# Reshaping a minibinder against a DUF3240 protein

The starting design was a 68-residue minibinder that rested a helix and a three-stranded sheet against its target, a DUF3240 domain-containing protein from Pseudomonadota.

Target sequence: MSLVQLILVAPANLEETLAEYLLAHPEWGGAFTLLHVEGRGSREHALTPQEQVRGRVARTQFQVVLEADAASHLLAELKLAFPKRDVAWWLTPVLDFGRLA

Starting binder: GPLTRAERRAYRARGRRIFREIEPVLQRRFPNARFMQAAQPDDDDESGYVLRIIMHHGDKVYIADLKI

Predicted complex (target, then binder):
């Protein structure tokens, strides 16, 4: 049994949909944190006209701690639900996780 | 043009309402199926939303997109 942190970086206009999706599936990741971030890079085809002018890309980063096999299942479901959306993801190992209360 | 936050919220609420009406009919027809749904911006028309319904039944996956 191993814990990972799943990171999802999504277009800002998909934030609410992804948040509701994660909350609807607590068995995989009903609890998460999020950050509003700006991305920069060479992915121009994913930019709005405003983003192309400013060179900054508004993104929302989700952070979910869960079991590694649960992360695999969640990623498979996300690929079915959002197959054409520009959502980057990665996993990092988590040494330990808990709540103080 | 781009949808506002309020318009996106209204679309998501509409999607949930539609799925609440459809799910019992699908569940009755497919009692052991699992369902997931996501109301999201339409990939081909960012001024509208699509409700994607995913049904897992046995080893098979069925996907339906409803323009809403």
């Amino acid at each position: 049994m191993s814990l990972v942190q799943l990171i999802l970086v999504a277009p800002a206009n998909l934030e609410e949909t992804l948040a509701e999706y994660l909350l609807a599936h607590p068995e995989w990741g009903g609890a998460f944190t999020l950050l509003h971030v700006e991305g920069r890079g060479s992915r121009e085809h994913a930019l709005t006209p405003q983003e192309q002018v400013r060179g900054r890309v508004a993104r929302t980063q989700f952070q979910v701690v869960l079991e590694a096999d649960a992360a695999s299942h969640l990623l498979a479901e996300l690929k079915l639900a959002f197959p054409k959306r520009d959502v980057a993801w990665w996993l990092t190992p988590v040494l330990d996780f808990g709540r103080l209360a | 043009g781009p949808l506002t936050r309020a318009e996106r919220r209204a679309y998501r609420a509409r999607g949930r309402r539609i799925f609440r009406e459809i799910e019992p009919v699908l569940q009755r027809r497919f009692p052991n199926a699992r369902f997931m749904q996501a109301a999201q911006p339409d990939d081909d028309d960012e001024s509208g939303y699509v409700l994607r319904i995913i049904m897992h039944h046995g080893d098979k996956v069925y996907i339906a997109d409803l323009k809403i």

Arginines on the binder's first helix paired with the target's E16 and E20, while the sheet covered a patch including the target's Y21, L80, A81 and F82. All structures and outcomes described here are model predictions, not experimental measurements. Each mutant was made from the running best and compared with it.

## The helix and the acidic patch

The first mutant combined R8E and Y49F. Binder R8 had formed a salt bridge with the target's E16, and Y49 had grazed N13 and T17. The result was a predicted loss, with no reliable pose. Placing a negative charge near E16 may have hurt, though the two changes could not be separated.

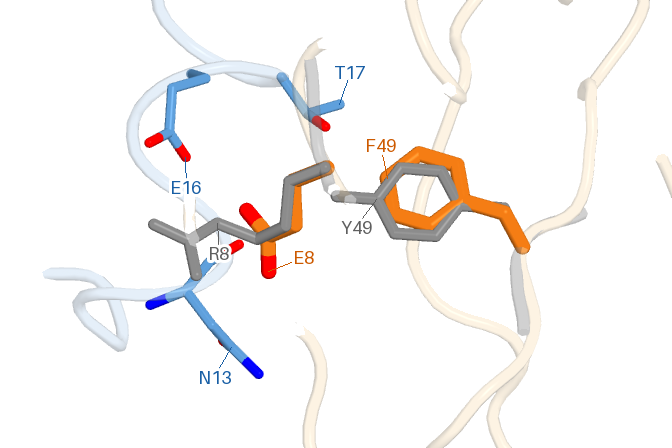
R8E and Y49F laid onto the earlier pose near target N13, E16 and T17, with old side chains gray, new ones orange and target residues blue. Dashes in these pictures mark polar contacts in a single prediction; only those that persist from model to model count as bonds in the text.

R8Y came with R12Q, replacing both the arginine paired with target E16 and one that lay against E16 and E20, bridging to the latter. This mutant was predicted to bind worse, and its placement was uncertain. Removing two positive charges together plausibly weakened attraction to the acidic patch.

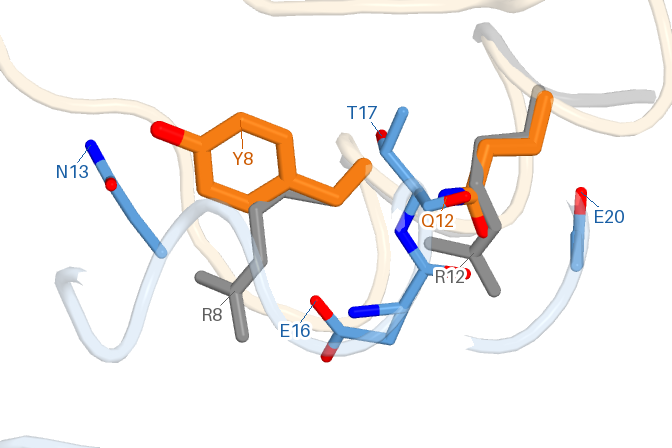
R8Y and R12Q laid onto the earlier pose near target N13, E16, T17 and E20.

## The sheet and its surroundings

Q37M changed a first-strand residue that only brushed the target's Y21. It brought a predicted gain and joined the running best. Methionine made equally little contact, so the interface offered no clear explanation.

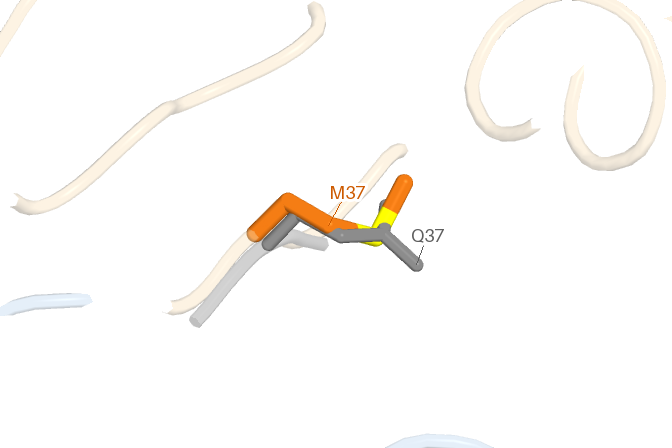
Q37M, with no target residue close enough to draw.

Next, M36V was paired with I63P. Binder M36 had nestled against the target's Y21, H25, W28 and E77, while I63 had scarcely reached L80. The pair was computed to be unfavorable and gave no dependable pose. Valine has less reach than methionine, and proline can disrupt a strand, so either could have contributed.

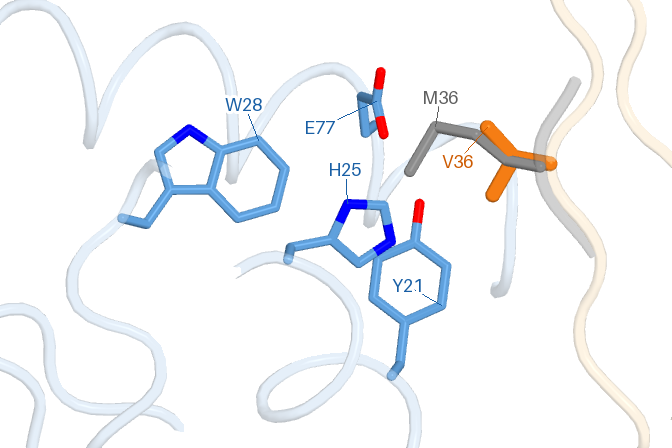
M36V beside target Y21, H25, W28 and E77.

A38D and I63Q replaced an alanine resting on the target's F82 and the isoleucine at the fringe of L80. A large predicted loss followed, without a trustworthy pose. Burying aspartate against an aromatic ring could be costly, although I63Q might also have unsettled the sheet.

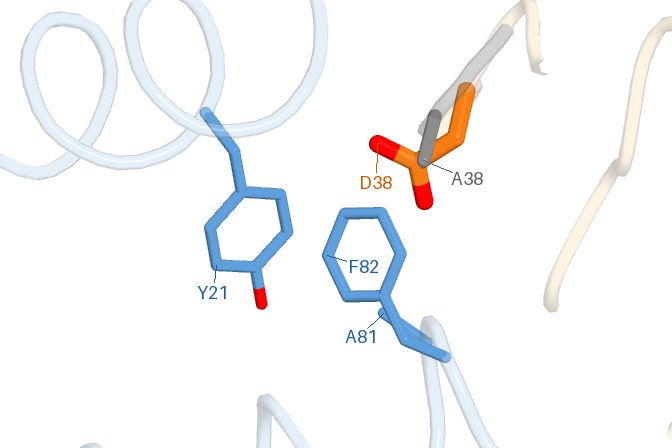
A38D beside target Y21, A81 and F82.

H56F altered the second-strand histidine that hydrogen-bonded to the target's E77. The mutant was predicted to bind far worse and could not be placed with confidence. Phenylalanine keeps a ring but cannot make that bond, suggesting that the polar contact mattered.

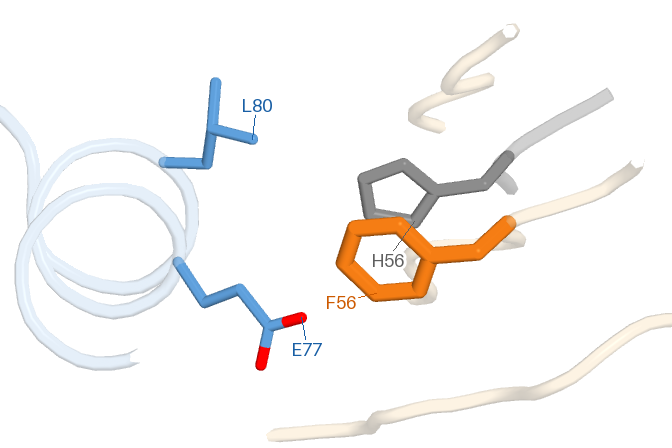
H56F beside target E77 and L80.

On the same strand, I54M replaced an isoleucine seated against the target's L80 and A81. This was computed to be unfavorable. Methionine kept those contacts and also reached Y21, but its flexible chain may have fitted less snugly than branched isoleucine.

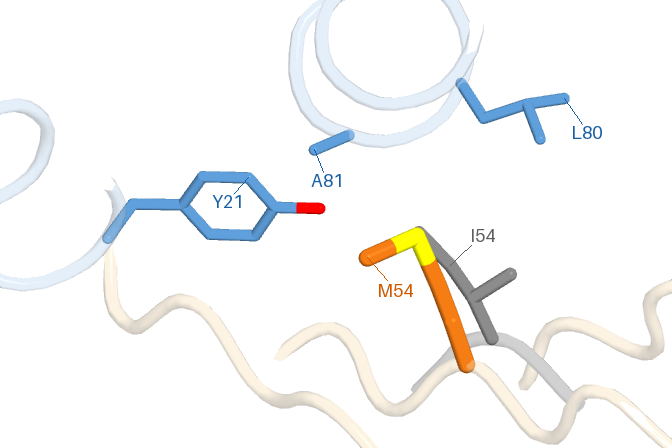
I54M beside target Y21, L80 and A81.

A39V arrived with V61A. The backbone of binder A39 had hydrogen-bonded to target T17, and V61 had leaned on L80. Together they gave a predicted loss and an uncertain pose. Extra bulk at 39 or reduced coverage of L80 could have been responsible.

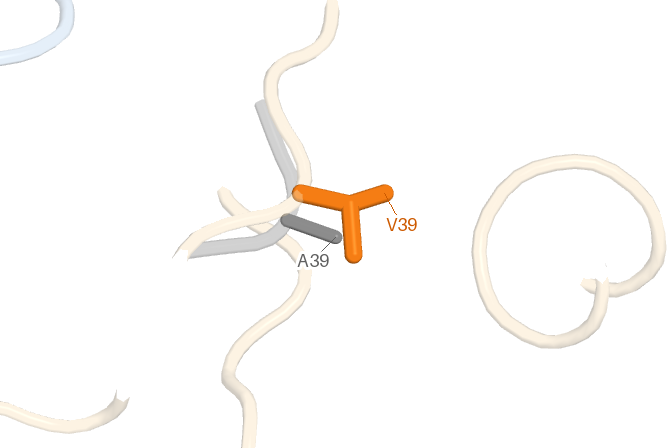
A39V, with no target residue close enough to draw.

R52W replaced a second-strand arginine that hydrogen-bonded to the backbone of target L80 and lay along A81 and P83. Predicted binding fell sharply, and no convincing pose emerged. A rigid ring probably could not match arginine's long reach to the backbone carbonyl.

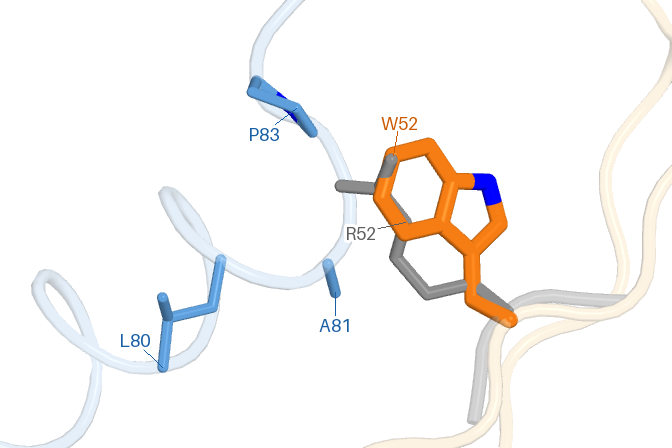
R52W laid onto the earlier pose near target L80, A81 and P83.

A39E and I54M changed the alanine whose backbone bonded to target T17 and the isoleucine against L80 and A81. The combination was computed to be strongly unfavorable, with its pose in doubt. I54M alone had cost less, hinting that glutamate added a penalty, perhaps from the nearby acidic patch.

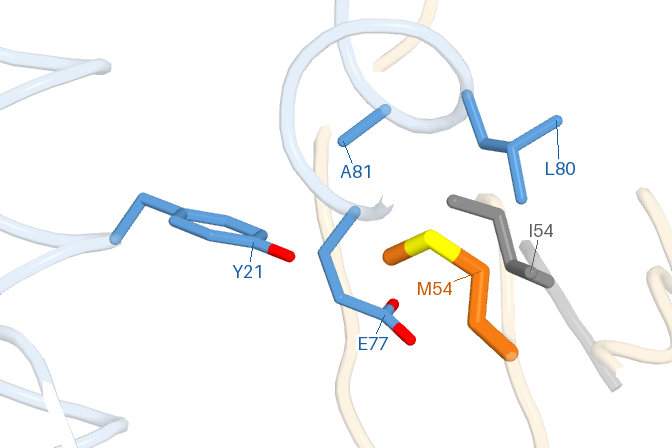
I54M beside target Y21, E77, L80 and A81.

## Across the helix and sheet

R12D reversed the charge of the helix residue that lay against target E16 and E20 and formed a salt bridge with E20. It produced a large predicted loss and no settled pose. Repulsion between aspartate and those glutamates was a likely cause.

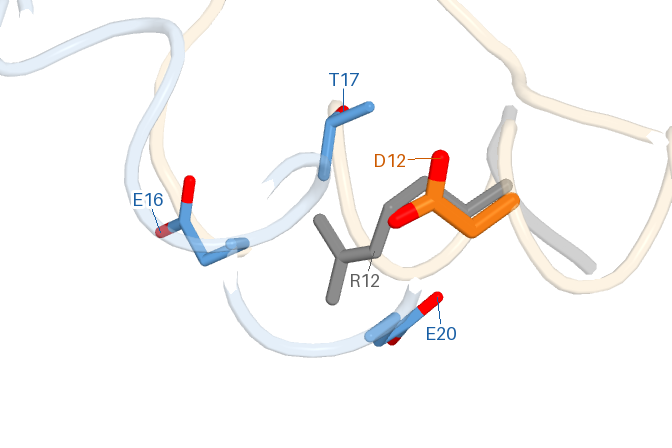
R12D laid onto the earlier pose near target E16, T17 and E20.

Q40M was combined with R52Y. Binder Q40 had hydrogen-bonded to the target's A81 backbone and touched F82, while R52 had bonded to the L80 backbone beside A81 and P83. This mutant was predicted to bind much worse, with no reliable placement. Both changes may have left target backbone groups without partners.

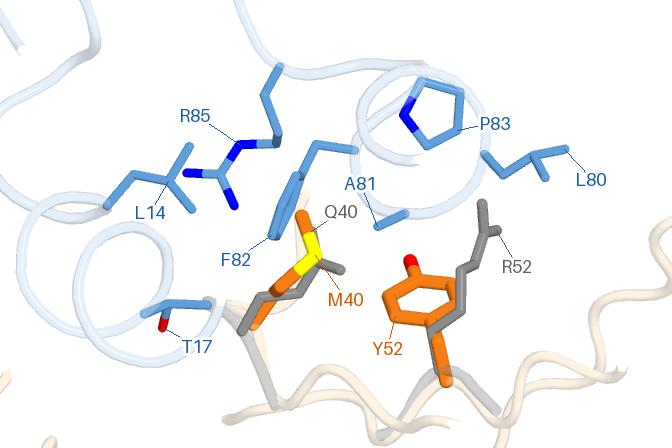
Q40M and R52Y laid onto the earlier pose near target L80, A81, F82, P83 and R85.

R9A and P24A changed two residues in the first helix, neither in steady contact with the target. The outcome was a large predicted gain, and both entered the running best. The alanines made no steady contact either, but binder R12 gained a salt bridge to target E16, and binder Q40 now touched target T17. Alanine favors helices and proline interrupts them, so a steadier helix was one possible explanation, though neither change was tested alone.

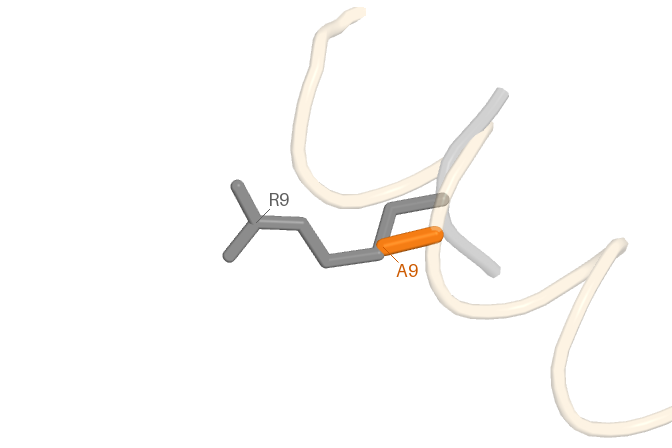
R9A, with no target residue close enough to draw.

H56Y revisited the histidine bonded to target E77 and was computed to be highly unfavorable. Tyrosine lay against target L80 without making that bond. Binder M36 also lost touch with target W28, and binder V61 with L80, suggesting that the larger ring disturbed its neighbors.

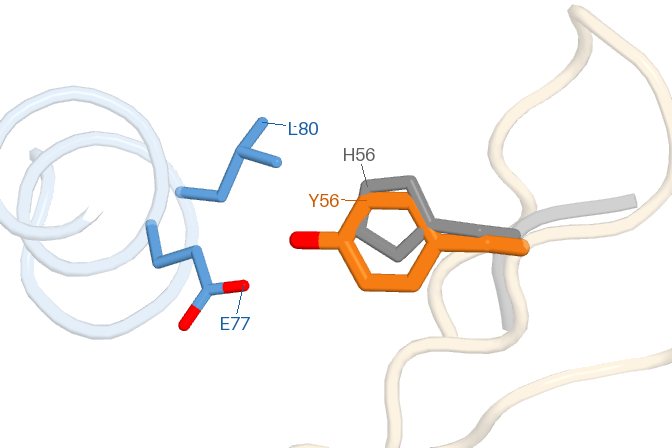
H56Y beside target E77 and L80.

R12V and I54M replaced the arginine now bridging to target E16 and E20 and the isoleucine on L80 and A81. The predicted loss was large, and the pose unresolved. Since I54M had already been unfavorable alone, the result could not be pinned on valine.

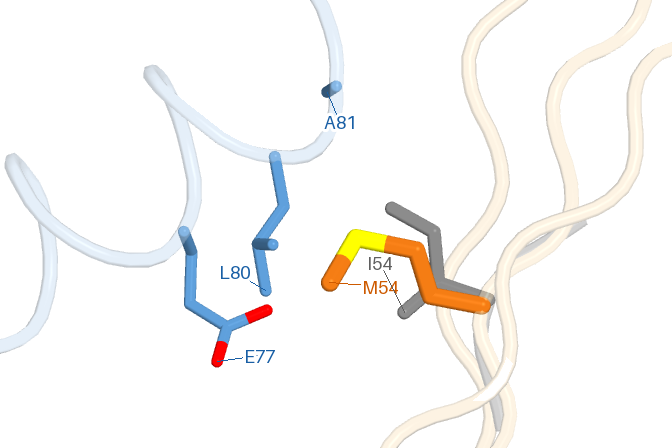
I54M laid onto the earlier pose near target E77, L80 and A81.

D43E lengthened a loop residue that formed a salt bridge with target R85, while R52F replaced the arginine bonded to the L80 backbone. The pair was predicted to bind far worse and lacked a credible pose. D43E preserved the charge, so suspicion fell mainly on another aromatic ring at 52.

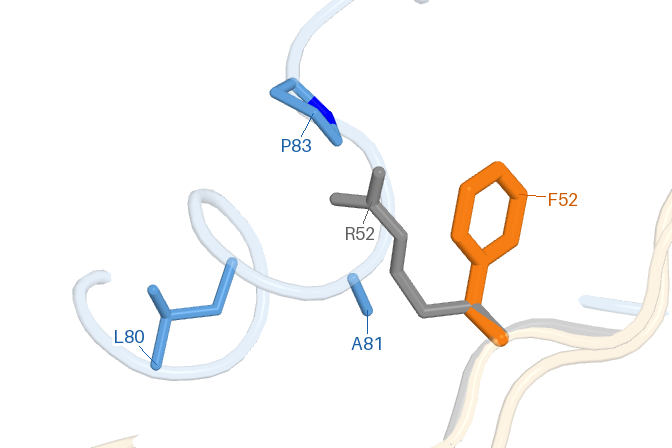
R52F laid onto the earlier pose near target L80, A81 and P83.

M36N and H56W changed the methionine against target Y21, H25, W28 and E77 and the histidine bonded to E77. They were computed to be unfavorable. Asparagine hydrogen-bonded to target Y21 and H25, and tryptophan rested on E77 and L80, but binder V61 lost contact with L80. The new interactions apparently did not make up for methionine's broader packing and histidine's bond.

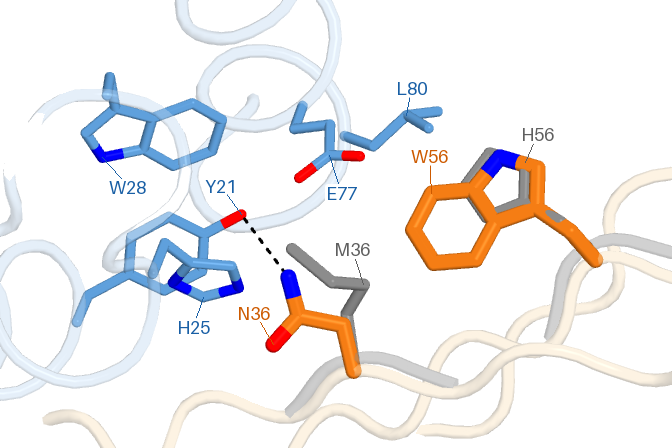
M36N and H56W beside target Y21, H25, W28, E77 and L80.

R12V was then paired with R14L. Binder R12 had bridged to target E16 and E20, whereas R14 had no steady target contact. The mutant was predicted to bind better and became the running best. Valine still lay against both glutamates without salt bridges, and leucine stayed clear of the target.

Elsewhere, binder R5 gained a salt bridge to target E15, and binder R8 and P41 settled against target N13. Binder Q40 lost contact with target T17, as did binder R52 with target P83. A small shift in seating may have helped, but neither change could be credited alone.

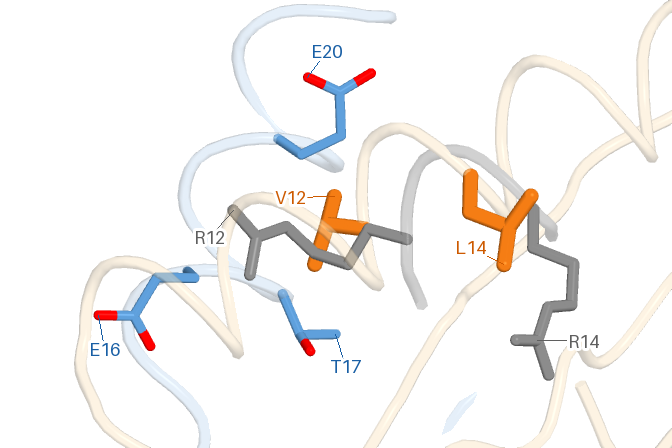
R12V and R14L, with target E16, T17 and E20.

On this new background, I54M again replaced the isoleucine against target L80 and A81. It gave a large predicted loss, with no assured pose, reinforcing the idea that isoleucine's shape suited this spot.

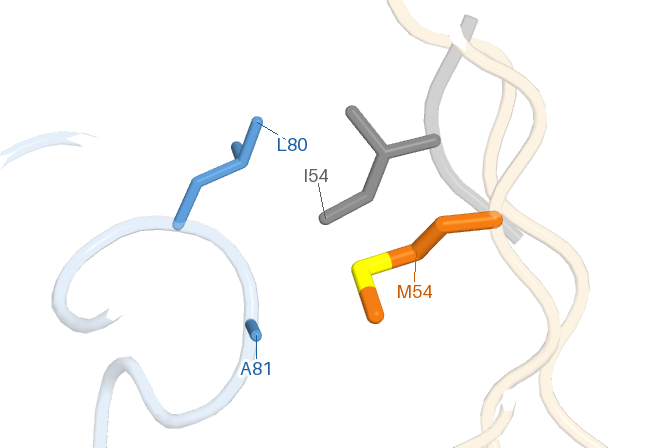
I54M beside target L80 and A81.

## The whole interface

The best design overall carried R9A, R12V, R14L, P24A and Q37M. It was predicted to bind far better than the start, with a confidently modelled interface.

Final binder: GPLTRAERAAYVALGRRIFREIEAVLQRRFPNARFMMAAQPDDDDESGYVLRIIMHHGDKVYIADLKI

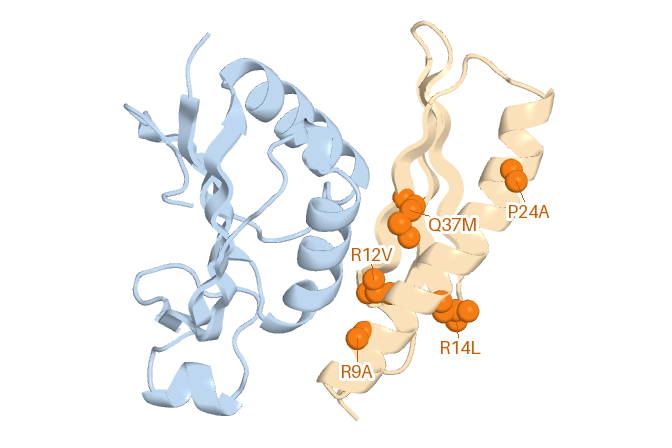
The final complex, with the target pale blue, the binder pale orange and side chains that differ from the start as orange spheres.

The predictions favored a positively charged helix facing the target's E15, E16 and E20, supplied by binder R5, R8 and R16. Position 12 could do without a charge, accepting valine alongside R14L, but aspartate there was strongly disfavored. Changes with little or no target contact also mattered, including the pair of helix alanines at 9 and 24.

On the sheet, the favored design kept a long, nonpolar M36 against target H25 and W28, a small A38 against F82, and branched I54 and V61 against L80. Polar contacts surrounded this packing: binder R34 and H56 met target E77, binder R52 and Q40 bonded to the target backbone at L80 and A81, and binder D43 paired with target R85. The backbone of binder A39 bonded to target T17.

The predictions argued against aromatic replacements at binder positions 52 and 56 and against methionine at 54. Acidic residues at 8, 38 and 39 also looked unpromising, though each was tried only alongside another change.